# A minibinder for a DUF4362 protein from Tumebacillus

Our target was a DUF4362 domain-containing protein from Tumebacillus, possibly just one domain of it.

Target sequence: MNMRKFLVLFCFLMLATGCSSTQQYSSETAIQNGDVISEGPKTGNLDKFYKFLSDMESQQPSDVKITRYTKEGDPIFFTMQYDGKKIKVFIDSSKDKFGGGTQTFQCLSIEKDEHAYETEYSLTGCDISSPLNILIVEKK

Starting minibinder: DPLDEDDYYDYLDYQRGYLYLLRQQRQAQQQGGAPPISPEELYRLFYRDFNEYRRQRRRRRRR

Computed backbone of the complex, before any changes:
Amino acid sequence: MNMRKFLVLFCFLMLATGCSSTQQYSSETAIQNGDVISEGPKTGNLDKFYKFLSDMESQQPSDVKITRYTKEGDPIFFTMQYDGKKIKVFIDSSKDKFGGGTQTFQCLSIEKDEHAYETEYSLTGCDISSPLNILIVEKK
Amino acid sequence: DPLDEDDYYDYLDYQRGYLYLLRQQRQAQQQGGAPPISPEELYRLFYRDFNEYRRQRRRRRRR
């Protein structure tokens, strides 16, 4: 048996496994990692988001990561760090195939806009002078 | 009327477009270019268009 043919077959199997793992940041994985997730109307780990809001109301430092999935399945990461006065926001779209990049903002608060069937959450008081939607939660 | 699954994804798609244009404008400003539209105006345009899209879809669903 030729050692080169065996090594090529073994490497091929490893490459196939590797390719699968490098494309994976599924919503299931994100939930297991503790991310708040949004996948269309589906959400997960909302308790962590509500804890972040509660910590802000108590002026306690807090962190939360919200991973929002596009229809194509690409994650967009919203990392928020409240220091007791303001929220540092880091948005990482680098895995989005439509021209990903990163951006940071500093914002003062999160506004809740309740509707009959959904609740919208937006960052406000941001240094870019516009609100920024971060999550839409389906009621029931 | 409740949002359907497409409405939730469309909202994020509008936000992606806003964020993309905002990055392009901030990069242009750093290189000395004139910003074509303020962040406030970008947000108003995207929010207005998304709400018009939602109204049109609600009218069609009622038929």

Plausible as they may seem, all the structures and binding effects here were computed, and none was measured.

## Round 1: Y20->F, N51->R, R57->K

We began with Y20->F, N51->R and R57->K, and predicted binding was essentially unchanged. On the binder's first helix, F20 settled against target G99, which the tyrosine had only grazed. On its second, R51 reached target H115, while position 57 made no lasting contact. The starting design remained our reference, the best so far.

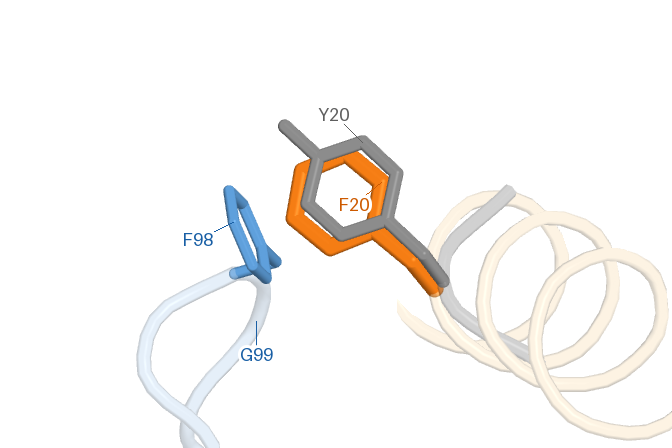
Y20->F near target F98 and G99, with the old side chain gray, the new one orange and target residues blue. These views use one predicted model apiece and draw its polar contacts as dashes; the text follows the consensus of the predictions, so the two can differ.

## Round 2: Y9->L, R16->N, R23->L

With Y9->L, R16->N and R23->L, the modelled interaction got weaker. Binder Y9 had covered target E39, G40, T70 and K71; leucine merely brushed G40. N16 hydrogen-bonded to target R68 but gave up arginine's salt bridges to E72 and D96, and L23 lost a bond to the target backbone. The pose shifted too, so the blame was hard to divide.

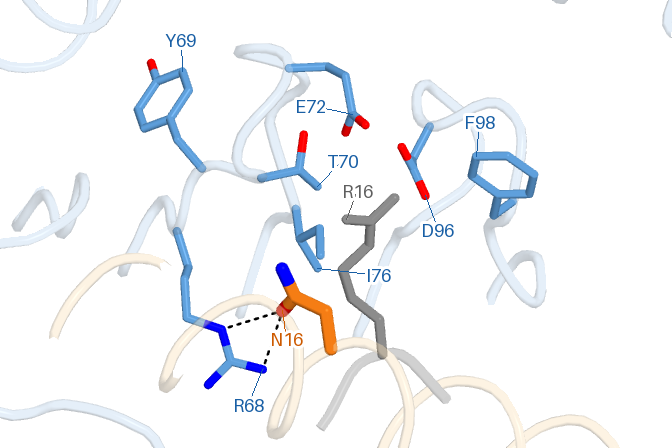
R16->N among target R68, T70, E72 and D96.

## Round 3: Y14->F, R57->K

Y14->F and R57->K left predicted binding about where it was. Neither binder position held onto the target before or after, so perhaps these conservative edits had little to disturb. The reference stood.

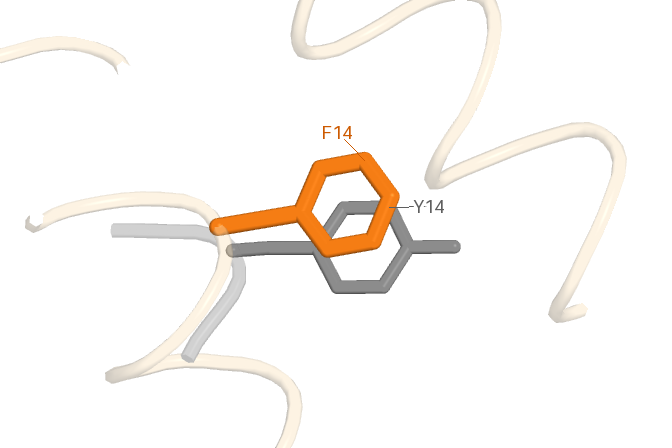
Y14->F, with no target residue near enough to draw.

## Round 4: Q30->A, Y47->K, N51->R

Next came Q30->A, Y47->K and N51->R, and predicted binding improved. Binder K47 just reached target E120, a suitably opposite charge, while A30 and R51 made no steady contact. Elsewhere, binder Q15 gained hydrogen bonds to target R68 and the N133 backbone, but those had also appeared in round 3 without benefit. The cause was unclear, and all three edits entered the reference.

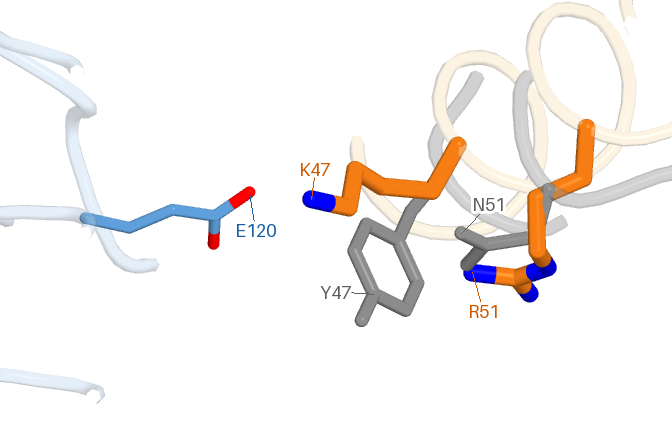
Y47->K and N51->R, shown with target E120.

## Round 5: Y9->W, R23->V

Y9->W together with R23->V weakened the modelled interaction. Tryptophan covered the same target patch as tyrosine, though binder D6 lost its salt bridge to target K71. Valine still touched target Q103 but could not replace arginine's hydrogen bond to the G100 backbone. Either loss might have mattered.

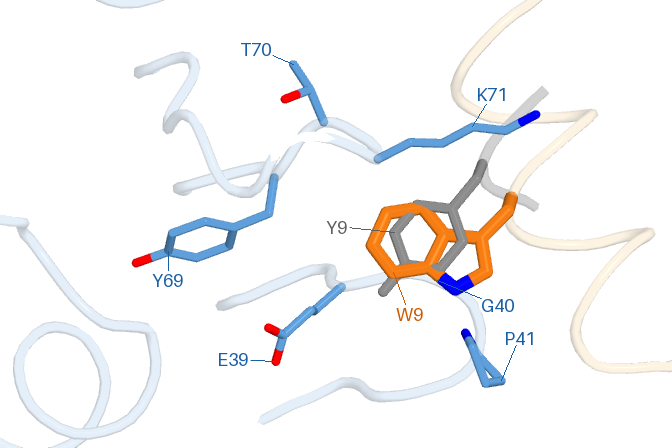
Y9->W beside target E39, G40, T70 and K71.

## Round 6: E5->D, L22->A, K47->S

Predicted binding was reduced by E5->D, L22->A and K47->S. Binder D5 kept the contact with target P41, but A22 was too short to reach target F105 as leucine had, and S47 lost the faint touch on E120. Giving up a hydrophobic partner for the F105 ring was a plausible cost, though not an isolated one.

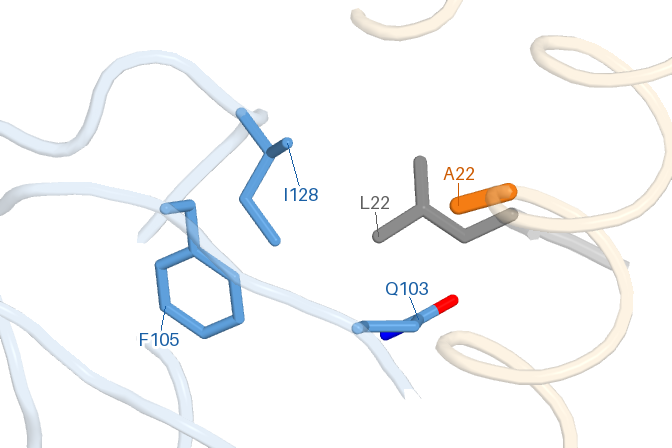
L22->A near target Q103, F105 and I128.

## Round 7: Y11->L, L12->Y, R26->Q

After Y11->L, L12->Y and R26->Q, the modelled interaction got much weaker. Binder L11 kept target I136 but lost N133. The bulkier Y12 hydrogen-bonded to target S38 and left T70 and I76, where leucine had nestled. Q26 gave up arginine's hold on target F105 and the T104 backbone. The losses ran right along the binder's first helix.

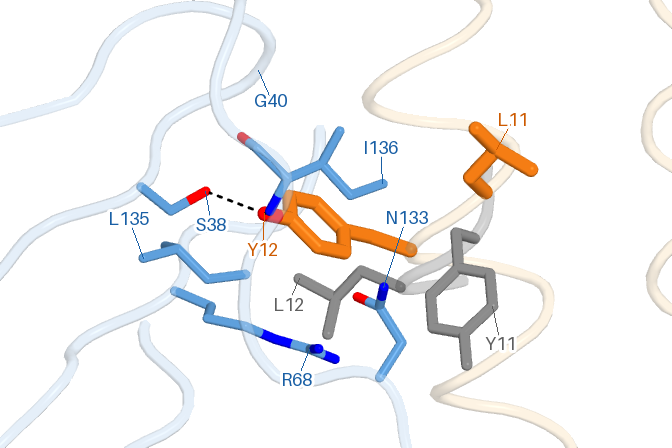
L12->Y and Y11->L near target S38, R68, N133 and I136, with the old binder overlaid on the new pose.

## Round 8: Y20->F, R26->L

The pair Y20->F and R26->L reduced predicted binding. Binder L26 could not hydrogen-bond to the target's T104 backbone, and it lost F105 as well. Since Y20->F had been tolerated in round 1, suspicion fell on removing the arginine.

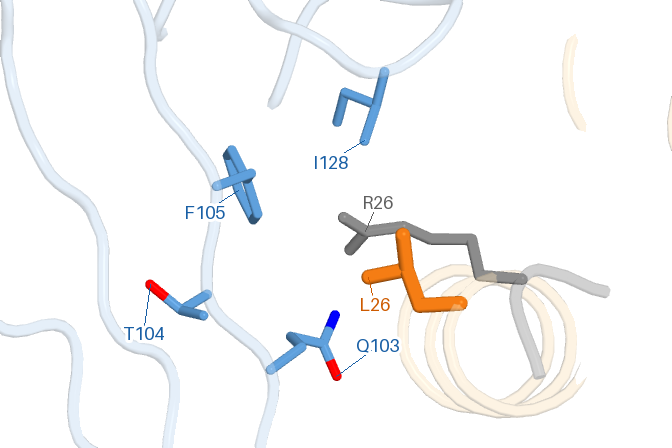
R26->L opposite target Q103, T104 and F105.

## Round 9: D1->Q, R23->Q, F50->Y

With D1->Q, R23->Q and F50->Y, the modelled interaction got stronger. Binder Q23 stayed against target Q103 and hydrogen-bonded to the backbone of G101, where arginine had used G100. A polar side chain may suit this glycine-rich loop, with its exposed backbone. Position 1 still only skimmed target Y117, and position 50 stayed clear. No edit could claim sole credit, and all were carried forward.

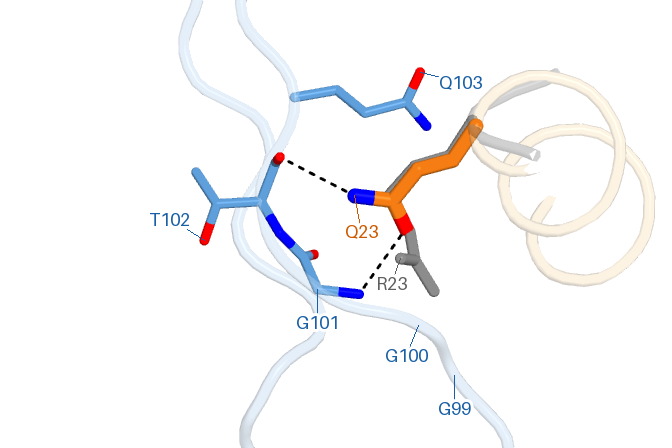
R23->Q alongside target G100, G101 and Q103.

## Round 10: Y11->H, E40->T

Y11->H and E40->T lowered predicted binding. Binder H11 met target N133 and I136 just as tyrosine had, and T40 turned a simple contact with target S129 into a hydrogen bond to its backbone. Binder R16 did slip off target F98, but the contacts offered no clear explanation.

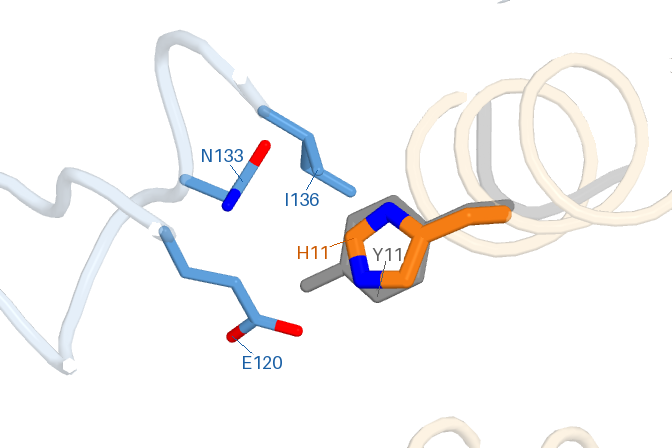
Y11->H with target E120, N133 and I136.

## Round 11: L12->R, L19->Y, E40->Y

Predicted binding fell sharply with L12->R, L19->Y and E40->Y. Binder L12 had rested on target R68, T70 and I76, L19 on I91, and E40 on S129. Now the binder could not be placed reliably, so we had no new contacts to read. Extra bulk at both leucine sites, with a positive charge near target R68, may have spoiled the fit.

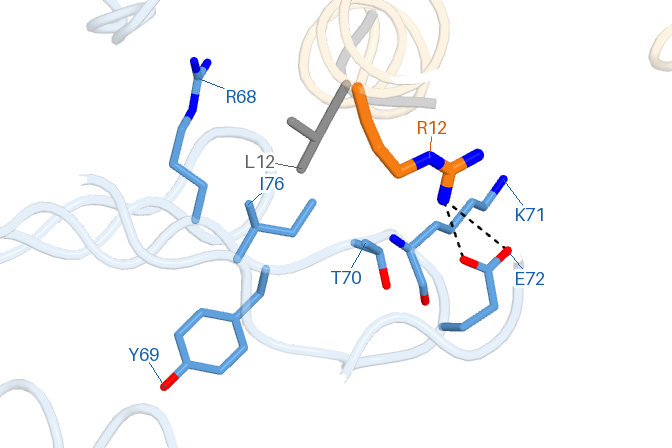
L12->R with target R68, T70 and I76.

## Round 12: Q15->L, R26->P, E40->G

Q15->L, R26->P and E40->G made the modelled interaction far weaker. Binder L15 found target F78 but forfeited glutamine's hydrogen bonds to R68 and N133. P26 lost target Q103, T104 and F105, G40 let go of S129, and the pose shifted. Proline and glycine also tend to destabilize helices, which may have compounded the damage.

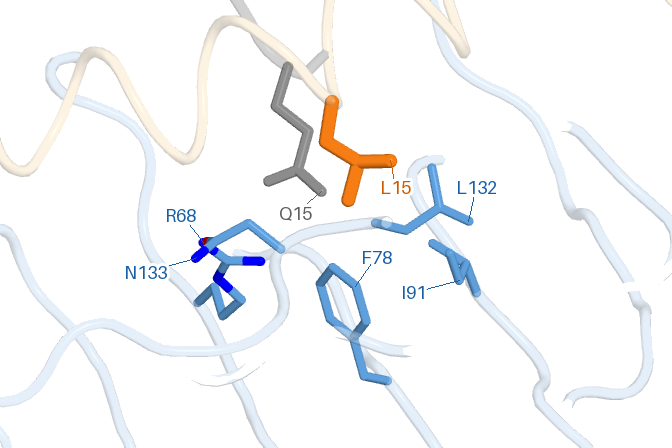
Q15->L among target R68, F78 and N133.

## Round 13: Q15->A, Y20->F, R26->Q

Under Q15->A, Y20->F and R26->Q, predicted binding was greatly reduced. Alanine could not make binder Q15's hydrogen bonds, and F20 only grazed target F98. Q26 kept a bond to target Q103 but lost T104 and F105. Stripping polar contacts from positions 15 and 26 together probably explained the drop.

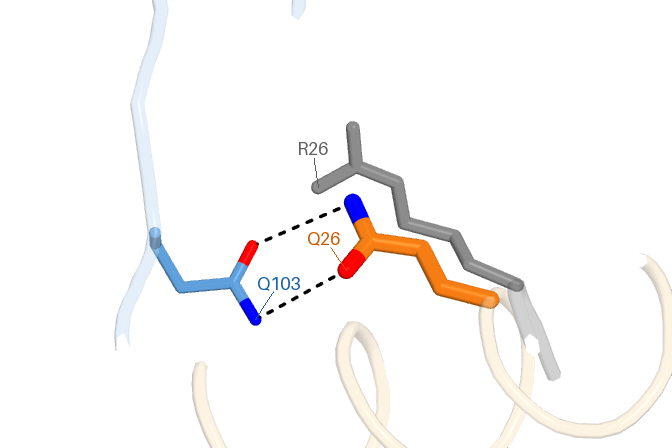
R26->Q beside target Q103, with the old binder superimposed on the new pose.

## Round 14: E5->K, Y18->L, L22->M

The modelled interaction got much weaker with E5->K, Y18->L and L22->M. Binder K5 still touched target P41, but L18 lost tyrosine's hydrogen bond to target S130, and M22 lay against I128 instead of F105. The pose moved, and binder Y8 lost target P41 and E138, so the effects reached well beyond any one edit.

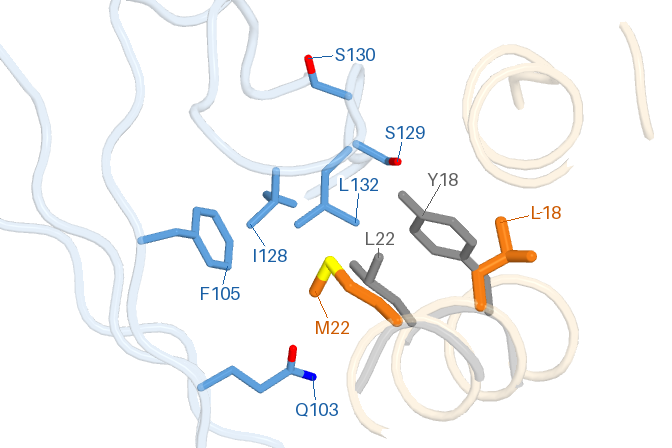
L22->M and Y18->L near target F105, I128 and S130.

## Round 15: L12->R, L19->R, P39->R

L12->R, L19->R and P39->R cut predicted binding severely. The binder adopted a different pose, with R12 forming salt bridges to target E72 and D96, and R39 trading target I128 for the C126 backbone. R19 made no lasting contact. Apparently the new polar bonds could not replace the leucines' fit against target I76 and I91.

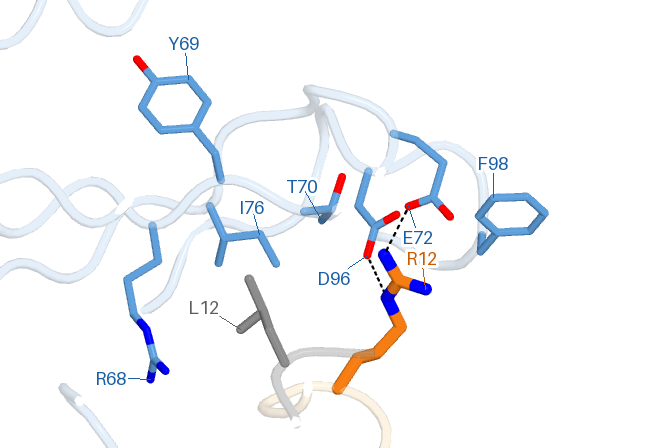
L12->R with target E72, I76, D96 and F98.

## Round 16: Y14->F, Q25->L

Y14->F and Q25->L improved predicted binding, and both joined the reference. Neither binder position steadily touched the target, although binder R26 now also reached target I128. Y14->F had made no evident difference in round 3, which pointed tentatively to L25. Leucine might have steadied the helix beside R26, but the contacts could not establish that.

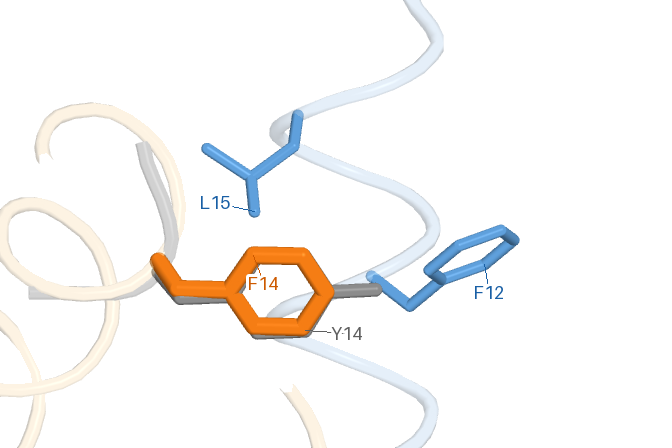
Y14->F near target F12 and L15, with the old binder laid over the new pose.

## Round 17: D13->G, Y53->S, R63->Q

Predicted binding held roughly steady through D13->G, Y53->S and R63->Q. Glycine removed a like-charge pairing between binder D13 and target E72, though any relief may have been offset by a more flexible helix. Binder positions 53 and 63 stayed off the target, and we kept the reference.

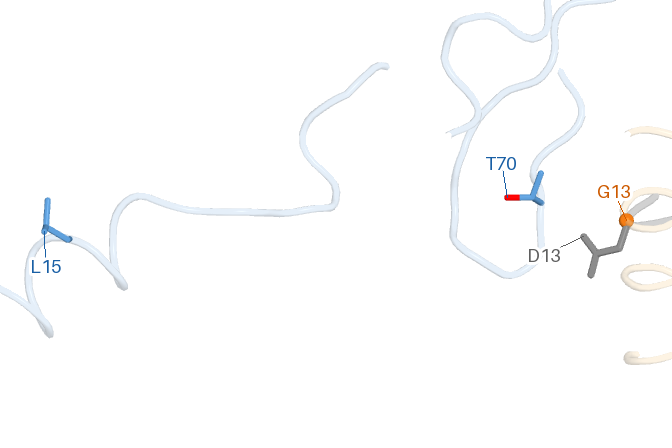
D13->G shown with target L15 and T70.

## Round 18: R26->Q, Y53->S

For R26->Q with Y53->S, the modelled interaction got weaker. Arginine had hydrogen-bonded to target Q103 and the T104 backbone while lying against F105 and I128; glutamine only brushed I128. Binder S53 made no contact and had just been tolerated, so this was strong, if indirect, evidence for arginine at 26.

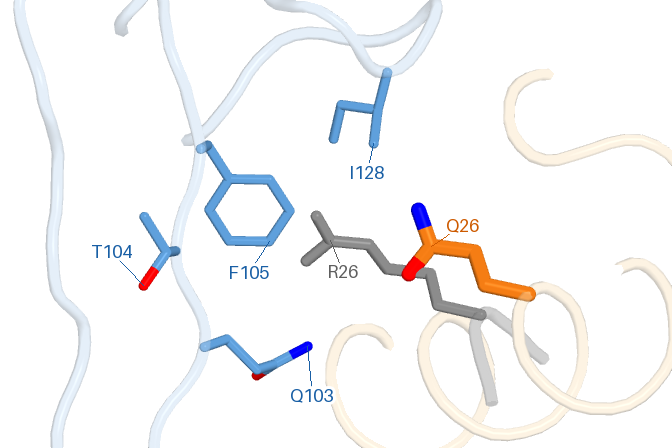
R26->Q facing target Q103, T104, F105 and I128.

## Round 19: Y20->F, A34->Q, Q56->E

Y20->F, A34->Q and Q56->E left predicted binding effectively unchanged. Binder F20 picked up target F10, to no evident advantage, while loop position 34 and helix position 56 remained out of contact. The reference stayed.

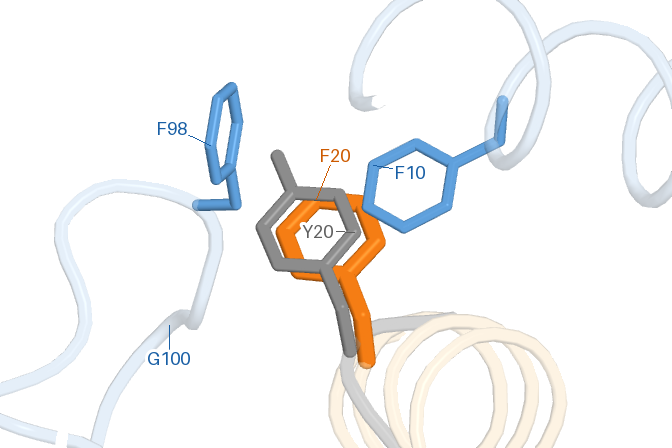
Y20->F near target F10, F98 and G100.

## What this target wanted from a binder

The best design came from round 16, with a confidently modelled interface and predicted binding far above the start. It carried D1->Q, Y14->F, R23->Q, Q25->L, Q30->A, Y47->K, F50->Y and N51->R.

Final minibinder: QPLDEDDYYDYLDFQRGYLYLLQQLRQAQAQGGAPPISPEELYRLFKRDYREYRRQRRRRRRR

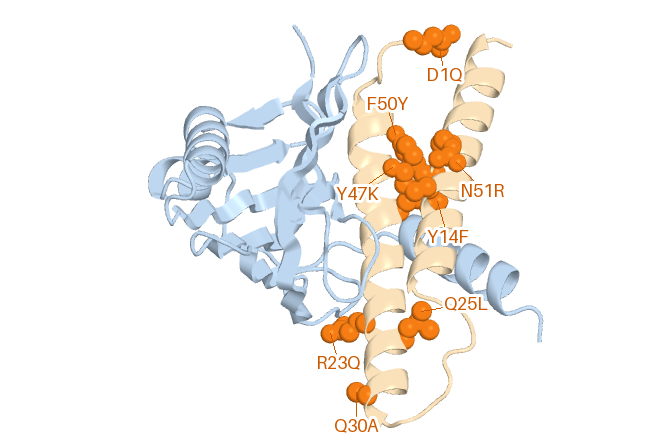
The final complex, target pale blue and binder pale orange, with side chains that differ from the start as orange spheres.

The binder's first helix carried most of the interface, and its clearest preference was arginine at 26, long enough to lie along target F105 while bonding to Q103 and T104. Beyond that, with the caveat that edits always came in groups, the predictions favored leucines at binder 12, 19 and 22, against target I76, I91 and F105 respectively. They also favored tyrosines at 9 and 11, the latter over target I136, alongside the untested Y8.

For polar contacts, they favored binder Q15 for target R68 and N133, R16 for the acidic E72 and D96, and a hydrogen-bond donor such as glutamine at 23 for the glycine-rich loop. Positions with little target contact left room for change, and most retained edits lay there.

What the predictions argued against was arginine or tyrosine at binder 12 and 19, purely hydrophobic side chains at 15 and 23, trading away Y18 and L22 together, and any of the replacements tried for R26.